The target is a bacterial acyl carrier protein, a small, acidic helical protein that carries growing fatty acid chains on a cofactor attached to a conserved serine. The binder is a 68-residue minibinder.

Target sequence: MSDDVFAAVARLLREELDLAGELRPEMRLVEDLELDSIRLLTLATAVEDRFFICLDEADEEAIVTLGDLVAVIAARRGGRDGE

Starting binder sequence: SERLYNQLLRILQDLVGSAPFQGMSEAEKRAELEDFLRQSAELARKRAGPDAPEIIRRLREEAEKALQ

Modelled complex:
Amino acid sequence: MSDDVFAAVARLLREELDLAGELRPEMRLVEDLELDSIRLLTLATAVEDRFFICLDEADEEAIVTLGDLVAVIAARRGGRDGE
Amino acid sequence: SERLYNQLLRILQDLVGSAPFQGMSEAEKRAELEDFLRQSAELARKRAGPDAPEIIRRLREEAEKALQ
């Protein structure tokens, strides 16, 4: 688990989406954090801006939990997307 | 900002096509669409800056078509 990525994403959730409470990697974005479609889009765009990555439709379909999002960010940030 | 418009348009289309929305009264549908437009405007201002008014104008046009 990339702890610095998790912490940055948790900050985005608190600041951009006003989420309060405990955040754990197993929490599902829709079912547990109760994010609707616009809030999910807000998170996705904030993530793309903060980490300088692109999230495509396949990524959006594969990302179910907070931990899934963190893993995608860590992989793309380390890989330096531009290919 | 065309990407942002297309993402927001997809959300609008999914909302309008959903069974809960289709079962709403006209007044309820208008309220849901205005709430969507308000949230979309907030996001567009943050991410598209000067393009935000055009994005929202286009989304409002599509929302009005959905009420016809």

The site on the target combines a greasy patch with a good deal of negative charge. Ile38 and Leu41 supply most of the nonpolar surface, with Thr42, Thr45 and Ala46 beside them. Around these sit the acidic residues Glu16, Asp36, Glu48, Asp49, Glu57 and Glu60.

The starting binder covers this site with two helices. From helix 1, Gln7, Leu8 and Ile11 pack around target Leu41, while Arg3 and Arg10 pair with Glu48 and Glu57. From helix 3, Phe36 and Gln39 lie on Ile38, Leu43 covers Leu41 and Thr42, and Lys46 and Arg47 reach Glu16, with Arg47 also pairing with Asp49.

All structures here are modelled, and every outcome is a computed shift in binding that nobody has measured. Each round mutates the incumbent, the best design so far, and a mutation is kept only if the new design is predicted to be better.

### Round 1: Glu2 to Asn, Lys29 to Arg

Two binder residues change together: Glu2, in a loop before helix 1, becomes Asn, and Lys29, on helix 3, becomes Arg. Neither original side chain has a steady contact with the target. The double mutant is predicted to bind better than the starting design, so both mutations are carried forward. The new residues don't touch the target either, so the contacts leave the gain unexplained, and it can't be assigned to one mutation.

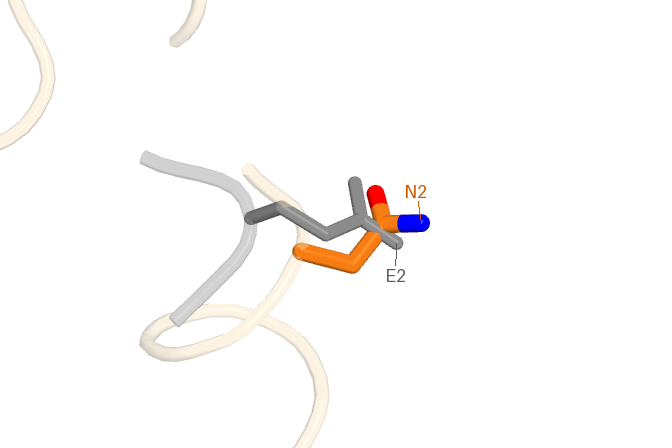
Glu2 to Asn on the binder, with the old side chain in gray and the new one in orange; no target residue, which would be blue, is close enough to be drawn. Dashes in these pictures mark polar contacts in a single prediction; the text follows the consensus of the predictions, so the two can differ.

### Round 2: Arg10 to Trp

Arg10 sits on binder helix 1, where its positive charge lies near target Glu57, though the contact is marginal in this model. Trp is large, aromatic and uncharged. The mutant ranks lower than the incumbent, which stays in place. Trp10 makes no steady contact with the target. A likely reason is that the mutation gives up a favorable charge near Glu57 and gains no packing in return.

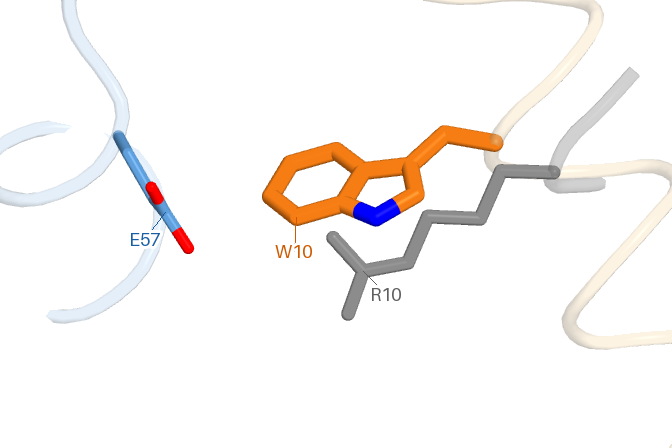
Arg10 to Trp on the binder, with target Glu57.

### Round 3: Phe36 to Leu

Phe36, on binder helix 3, packs against target Ile38. Leu keeps the position nonpolar but removes the aromatic ring. By the score the two designs are practically level, and the incumbent keeps Phe36. Leu36 still packs on Ile38, which suggests that a greasy side chain of fair size is enough here, with or without a ring.

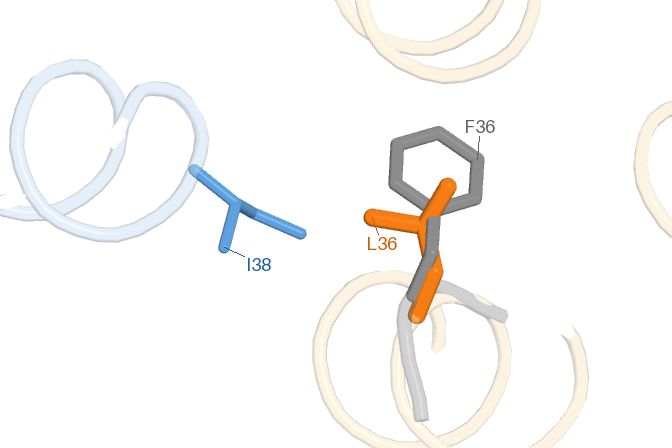
Phe36 to Leu on the binder, with target Ile38.

### Round 4: Arg3 to Tyr, Phe36 to Ile

On helix 1, the side chain of Arg3 hydrogen-bonds to the backbone of target Leu55, close to Glu48. It becomes Tyr, while Phe36, packed on Ile38, becomes Ile. This pair is predicted to bind more weakly, and neither mutation is kept. Ile36 still packs on Ile38, but Tyr3 has only slight contact with Glu48 and Leu55, and binder Arg47 loses a hydrogen bond to Thr45. Loss of positive charge beside Glu48 may contribute, though the pairing leaves the two effects unseparated.

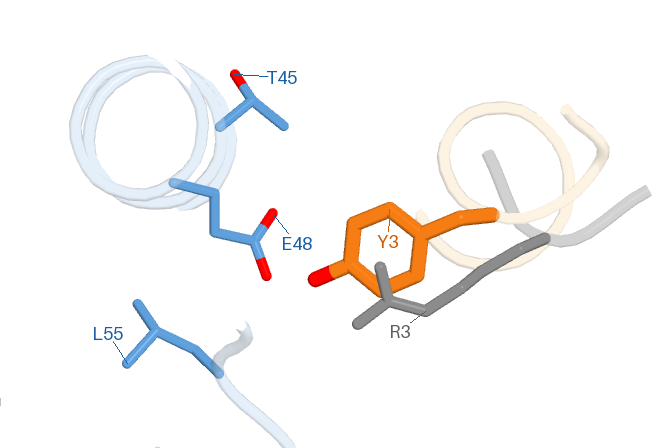
Arg3 to Tyr on the binder, with target Thr45, Glu48 and Leu55.

### Round 5: Arg38 to Glu

Arg38 is on binder helix 3 but has no steady contact with the target. Mutation to Glu reverses its charge. The variant is neither superior nor inferior by the score to any meaningful degree, so Arg38 stays. Glu38 makes no steady contact either, and the likely reading is that this position is too far from the target's acidic groups for its charge to matter much.

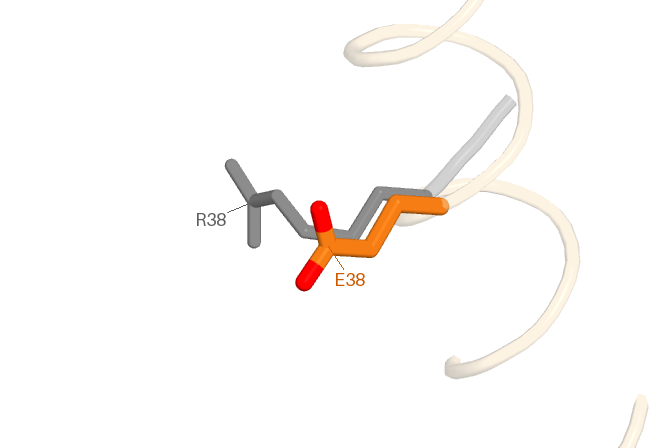
Arg38 to Glu on the binder; no target residue is close enough to be drawn.

### Round 6: Leu4 to Ile, Leu43 to Asn

Leu4, on helix 1, lightly touches target Leu41 and becomes Ile. Leu43, on helix 3, packs on Leu41 and Thr42 and becomes Asn, which is smaller and polar. The double mutant is predicted to bind much worse, and the incumbent stands. The model doesn't place this variant reliably, so its contacts can't be read. Putting a polar group in a nonpolar contact is a plausible cause, but Leu4 to Ile was never tested alone.

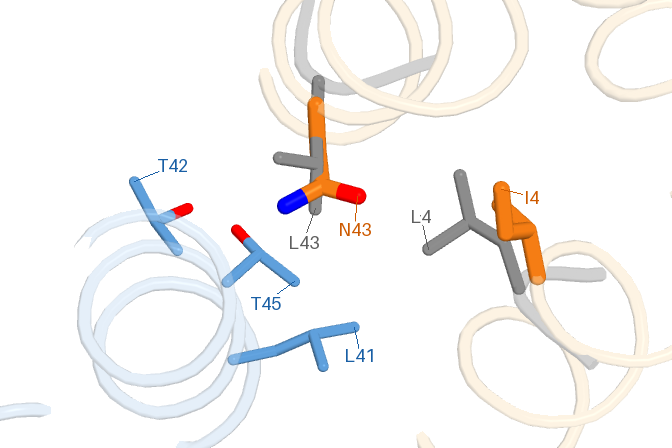
Leu4 to Ile and Leu43 to Asn, laid onto the earlier design's pose, with target Leu41, Thr42 and Thr45.

### Round 7: Leu43 to Met, Arg47 to Phe

Leu43 again starts out packed on target Leu41 and Thr42, and this time becomes Met, another nonpolar residue. Arg47, one helical turn further along, pairs with Asp49 and both packs on and hydrogen-bonds to Thr45; it becomes Phe. The design ranks about even with the incumbent, and neither mutation is adopted. Met43 keeps the old contacts and adds Thr45, while Phe47 packs on Thr45, Ala46 and Asp49. Added nonpolar packing may offset the lost charge pairing.

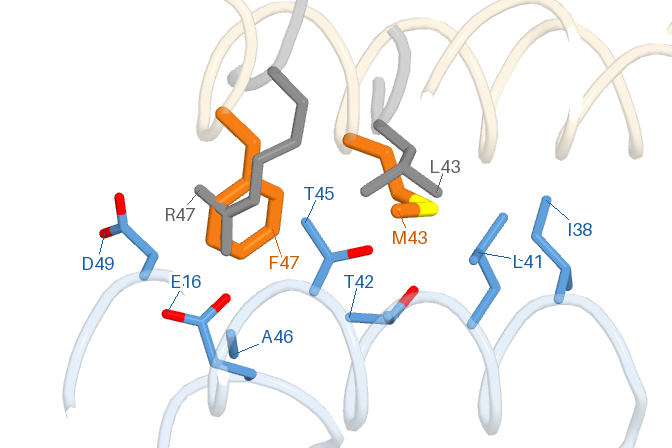
Leu43 to Met and Arg47 to Phe on the binder, with target Glu16, Ile38, Leu41, Thr42, Thr45, Ala46 and Asp49.

### Round 8: Leu8 to Met

Leu8, on binder helix 1, packs on target Ile38 and Leu41. Met is also nonpolar, but longer and more flexible. No real difference in predicted binding results, and Leu8 remains. Met8 touches the same two residues more lightly, so the weaker packing evidently carries little cost in the prediction.

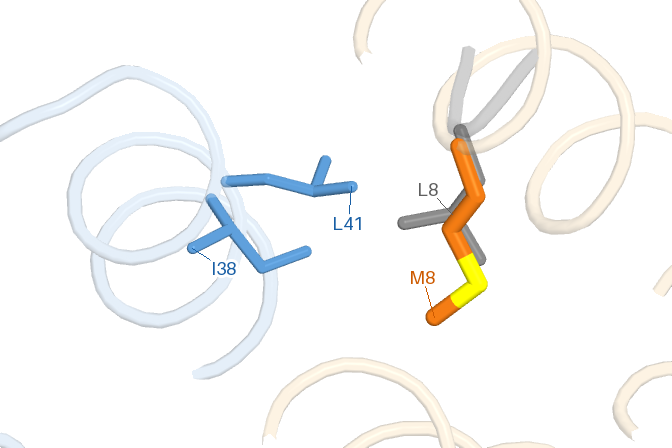
Leu8 to Met on the binder, with target Ile38 and Leu41.

### Round 9: Gln39 to Arg

Gln39, on binder helix 3, packs on target Ile38 and carries no charge. Arg is longer and positive. The mutant is predicted to bind far more tightly than the incumbent and replaces it, so Arg39 is carried forward. The new side chain still packs on Ile38 and also forms a salt bridge with target Asp36, while binder Leu8 loses its packing on Ile38. The added charge pairing is the likely source of the gain.

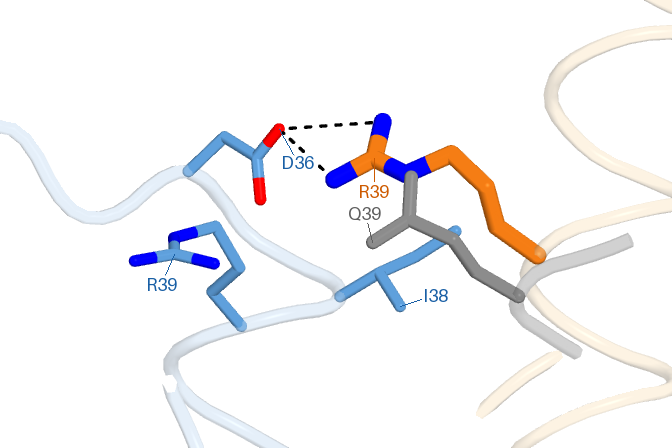
Gln39 to Arg on the binder, with target Asp36, Ile38 and the target's own Arg39.

### Round 10: Gln7 to Arg

Gln7, on binder helix 1, packs on target Leu41. As at position 39, a neutral side chain gives way to a positive one. The mutant ranks higher, and Arg7 joins the incumbent. It keeps the packing on Leu41 and adds salt bridges with target Glu48 and Glu60, which probably account for the improvement.

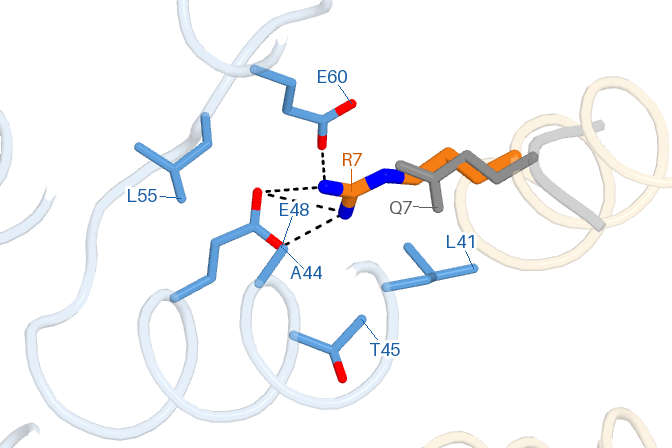
Gln7 to Arg on the binder, with target Leu41, Ala44, Thr45, Glu48, Leu55 and Glu60.

### Round 11: Phe36 to Ala, Arg47 to Ser

Both mutations shorten side chains on binder helix 3. Phe36 packs on target Ile38; Arg47 pairs with Glu16 and Asp49 and packs on Thr45 and Ala46. The result is far inferior by the score, and both are dropped. Ala36 and Ser47 keep only slight contacts, with Ile38 and Thr45, although binder Leu4 now packs on Leu41. Lost packing and lost charge pairing could both contribute, in unknown shares.

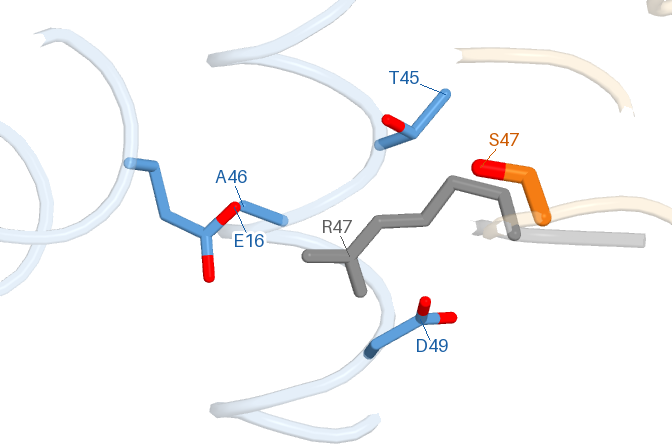
Arg47 to Ser on the binder, with target Glu16, Thr45, Ala46 and Asp49.

### Round 12: Ser40 to Tyr

Ser40, a small residue on binder helix 3, lightly touches target Ile38. Tyr is much bulkier and aromatic. Binding is predicted to be much weaker, and Ser40 is retained. Yet Tyr40 packs on Ile38 and Leu41 and its side chain hydrogen-bonds to the backbone of Ile38. These added contacts don't explain the loss; a cost in fitting so large a group is possible but not shown.

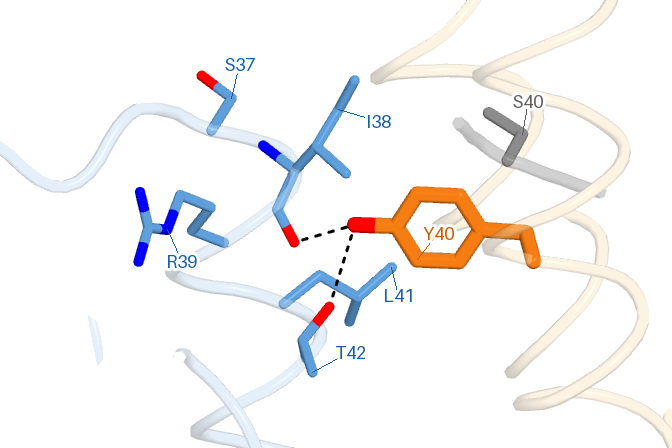
Ser40 to Tyr on the binder, with target Ser37, Ile38, Arg39, Leu41 and Thr42.

### Round 13: Phe36 to Tyr

Phe36 still packs on target Ile38. Tyr keeps the ring and adds a polar hydroxyl. The two designs are close to a tie, and Phe36 stays. Tyr36 packs on Ile38 as before, so the hydroxyl seems to be tolerated without earning anything.

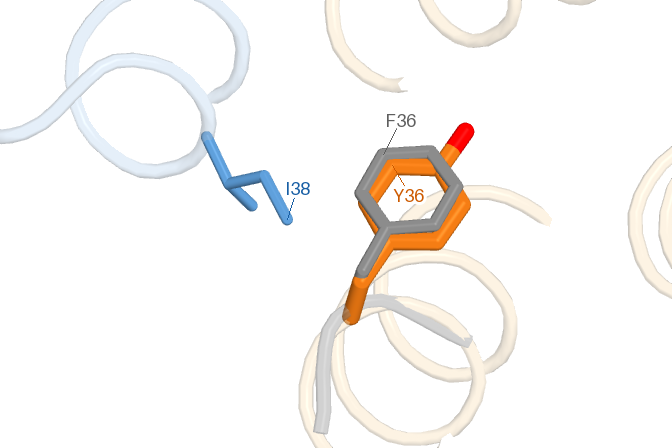
Phe36 to Tyr on the binder, with target Ile38.

### Round 14: Arg7 to Glu

Arg7, on binder helix 1, packs on target Leu41 and pairs with Glu48 and Glu60. Glu reverses its charge. The mutant ranks far lower, and Arg7 is kept. Glu7 still packs on Leu41, and binder Leu4 gains packing there, but the new negative charge sits close to Glu60. Repulsion in place of attraction is the likely reason.

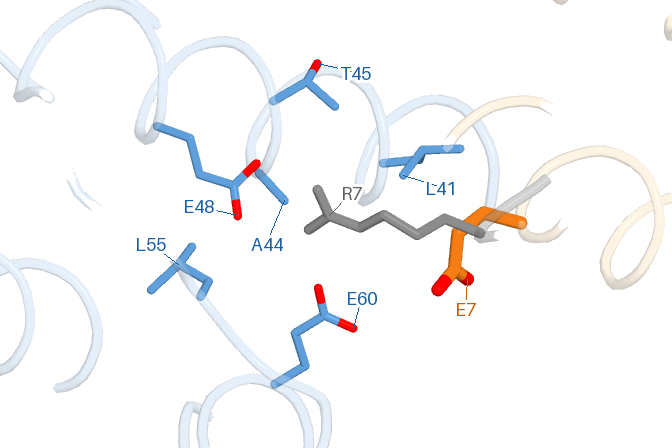
Arg7 to Glu on the binder, with target Leu41, Ala44, Thr45, Glu48, Leu55 and Glu60.

### Round 15: Phe36 to Leu

This mutation was tried in round 3, and now meets an incumbent that also has Arg7 and Arg39. Phe36 packs on target Ile38, as it did then. Once more the predicted binding hardly moves, and Phe36 remains. Leu36 keeps the Ile38 contact, consistent with a position that needs nonpolar bulk more than a ring.

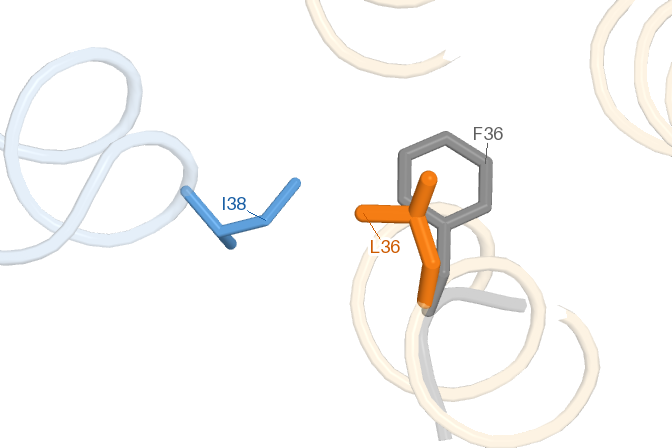
Phe36 to Leu on the binder, with target Ile38.

### Round 16: Leu8 to Ile, Arg47 to Gln

Leu8, on helix 1, packs on target Leu41 and becomes Ile. Arg47, on helix 3, pairs with Glu16 and Asp49, packs on Thr45 and Ala46, and becomes the neutral Gln. Together they are predicted to bind worse, and the incumbent is unchanged. Ile8 only grazes Ile38 and Leu41; Gln47 packs on Thr45 and hydrogen-bonds to Asp49. Weaker packing and the missing charge are both candidates, and this round can't separate them.

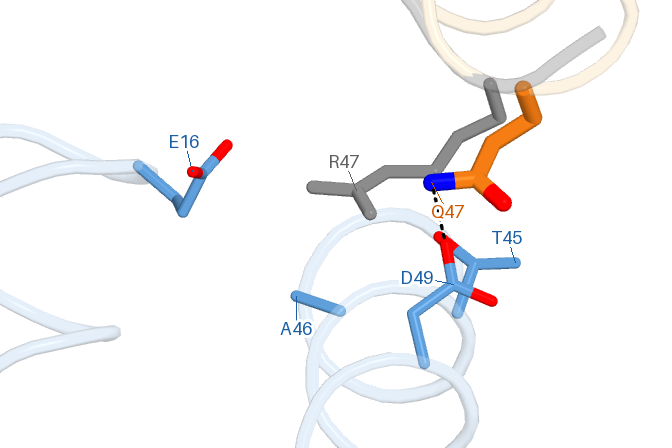
Arg47 to Gln on the binder, with target Glu16, Thr45, Ala46 and Asp49.

### Round 17: Arg47 to Lys

Here Arg47, with the same contacts to Glu16, Asp49, Thr45 and Ala46, changes alone. Lys preserves the positive charge. The score barely separates the two, and Arg47 stays. Lys47 keeps the salt bridge with Asp49 and the packing on Thr45, but not the contacts with Glu16 and Ala46. Keeping the charge near Asp49 may be enough to hold the prediction steady.

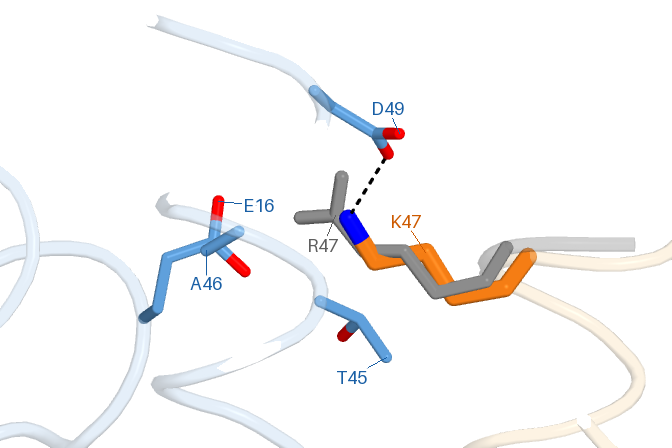
Arg47 to Lys on the binder, with target Glu16, Thr45, Ala46 and Asp49.

### The final design

The best design overall is the one from round 10. It differs from the start by Glu2 to Asn, Lys29 to Arg, Gln39 to Arg and Gln7 to Arg, and is predicted to bind far better, with a confidently modelled interface.

Final binder sequence: SNRLYNRLLRILQDLVGSAPFQGMSEAERRAELEDFLRRSAELARKRAGPDAPEIIRRLREEAEKALQ

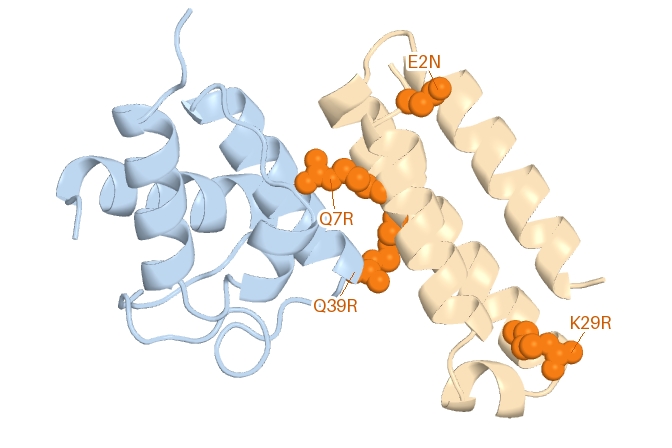
The whole final complex, with the target in pale blue, the binder in pale orange, and the side chains that differ from the start as orange spheres.

### What this target wants from a binder

The predictions favor a nonpolar core ringed by positive charge. On the binder, positions 8, 36 and 43 cover target Ile38 and Leu41. Position 36 accepts Phe, Leu or Tyr about equally; Ile and Ala there were tested only alongside other mutations. Leu or Met suits position 8. Leu serves well at 43, Met is tolerated in a pair, and Asn is suspect, though it too was tested in a pair.

Around that core, Arg is favored at position 7, facing Glu48 and Glu60, and at 39, facing Asp36; both keep their nonpolar contact while adding charge. Arg10 is better than Trp near Glu57, and Arg3 looks worth keeping near Glu48. Position 47 takes Arg or Lys, and Phe held up when paired with Met43, so charge is not the only answer there.

The clearest things to avoid are a negative charge at position 7 and a bulky Tyr at position 40. Shortening 36 and 47 together is also predicted to be costly. Contact counting has limits: Tyr40 gains contacts and still ranks far lower, while the round 1 pair helps without touching the target.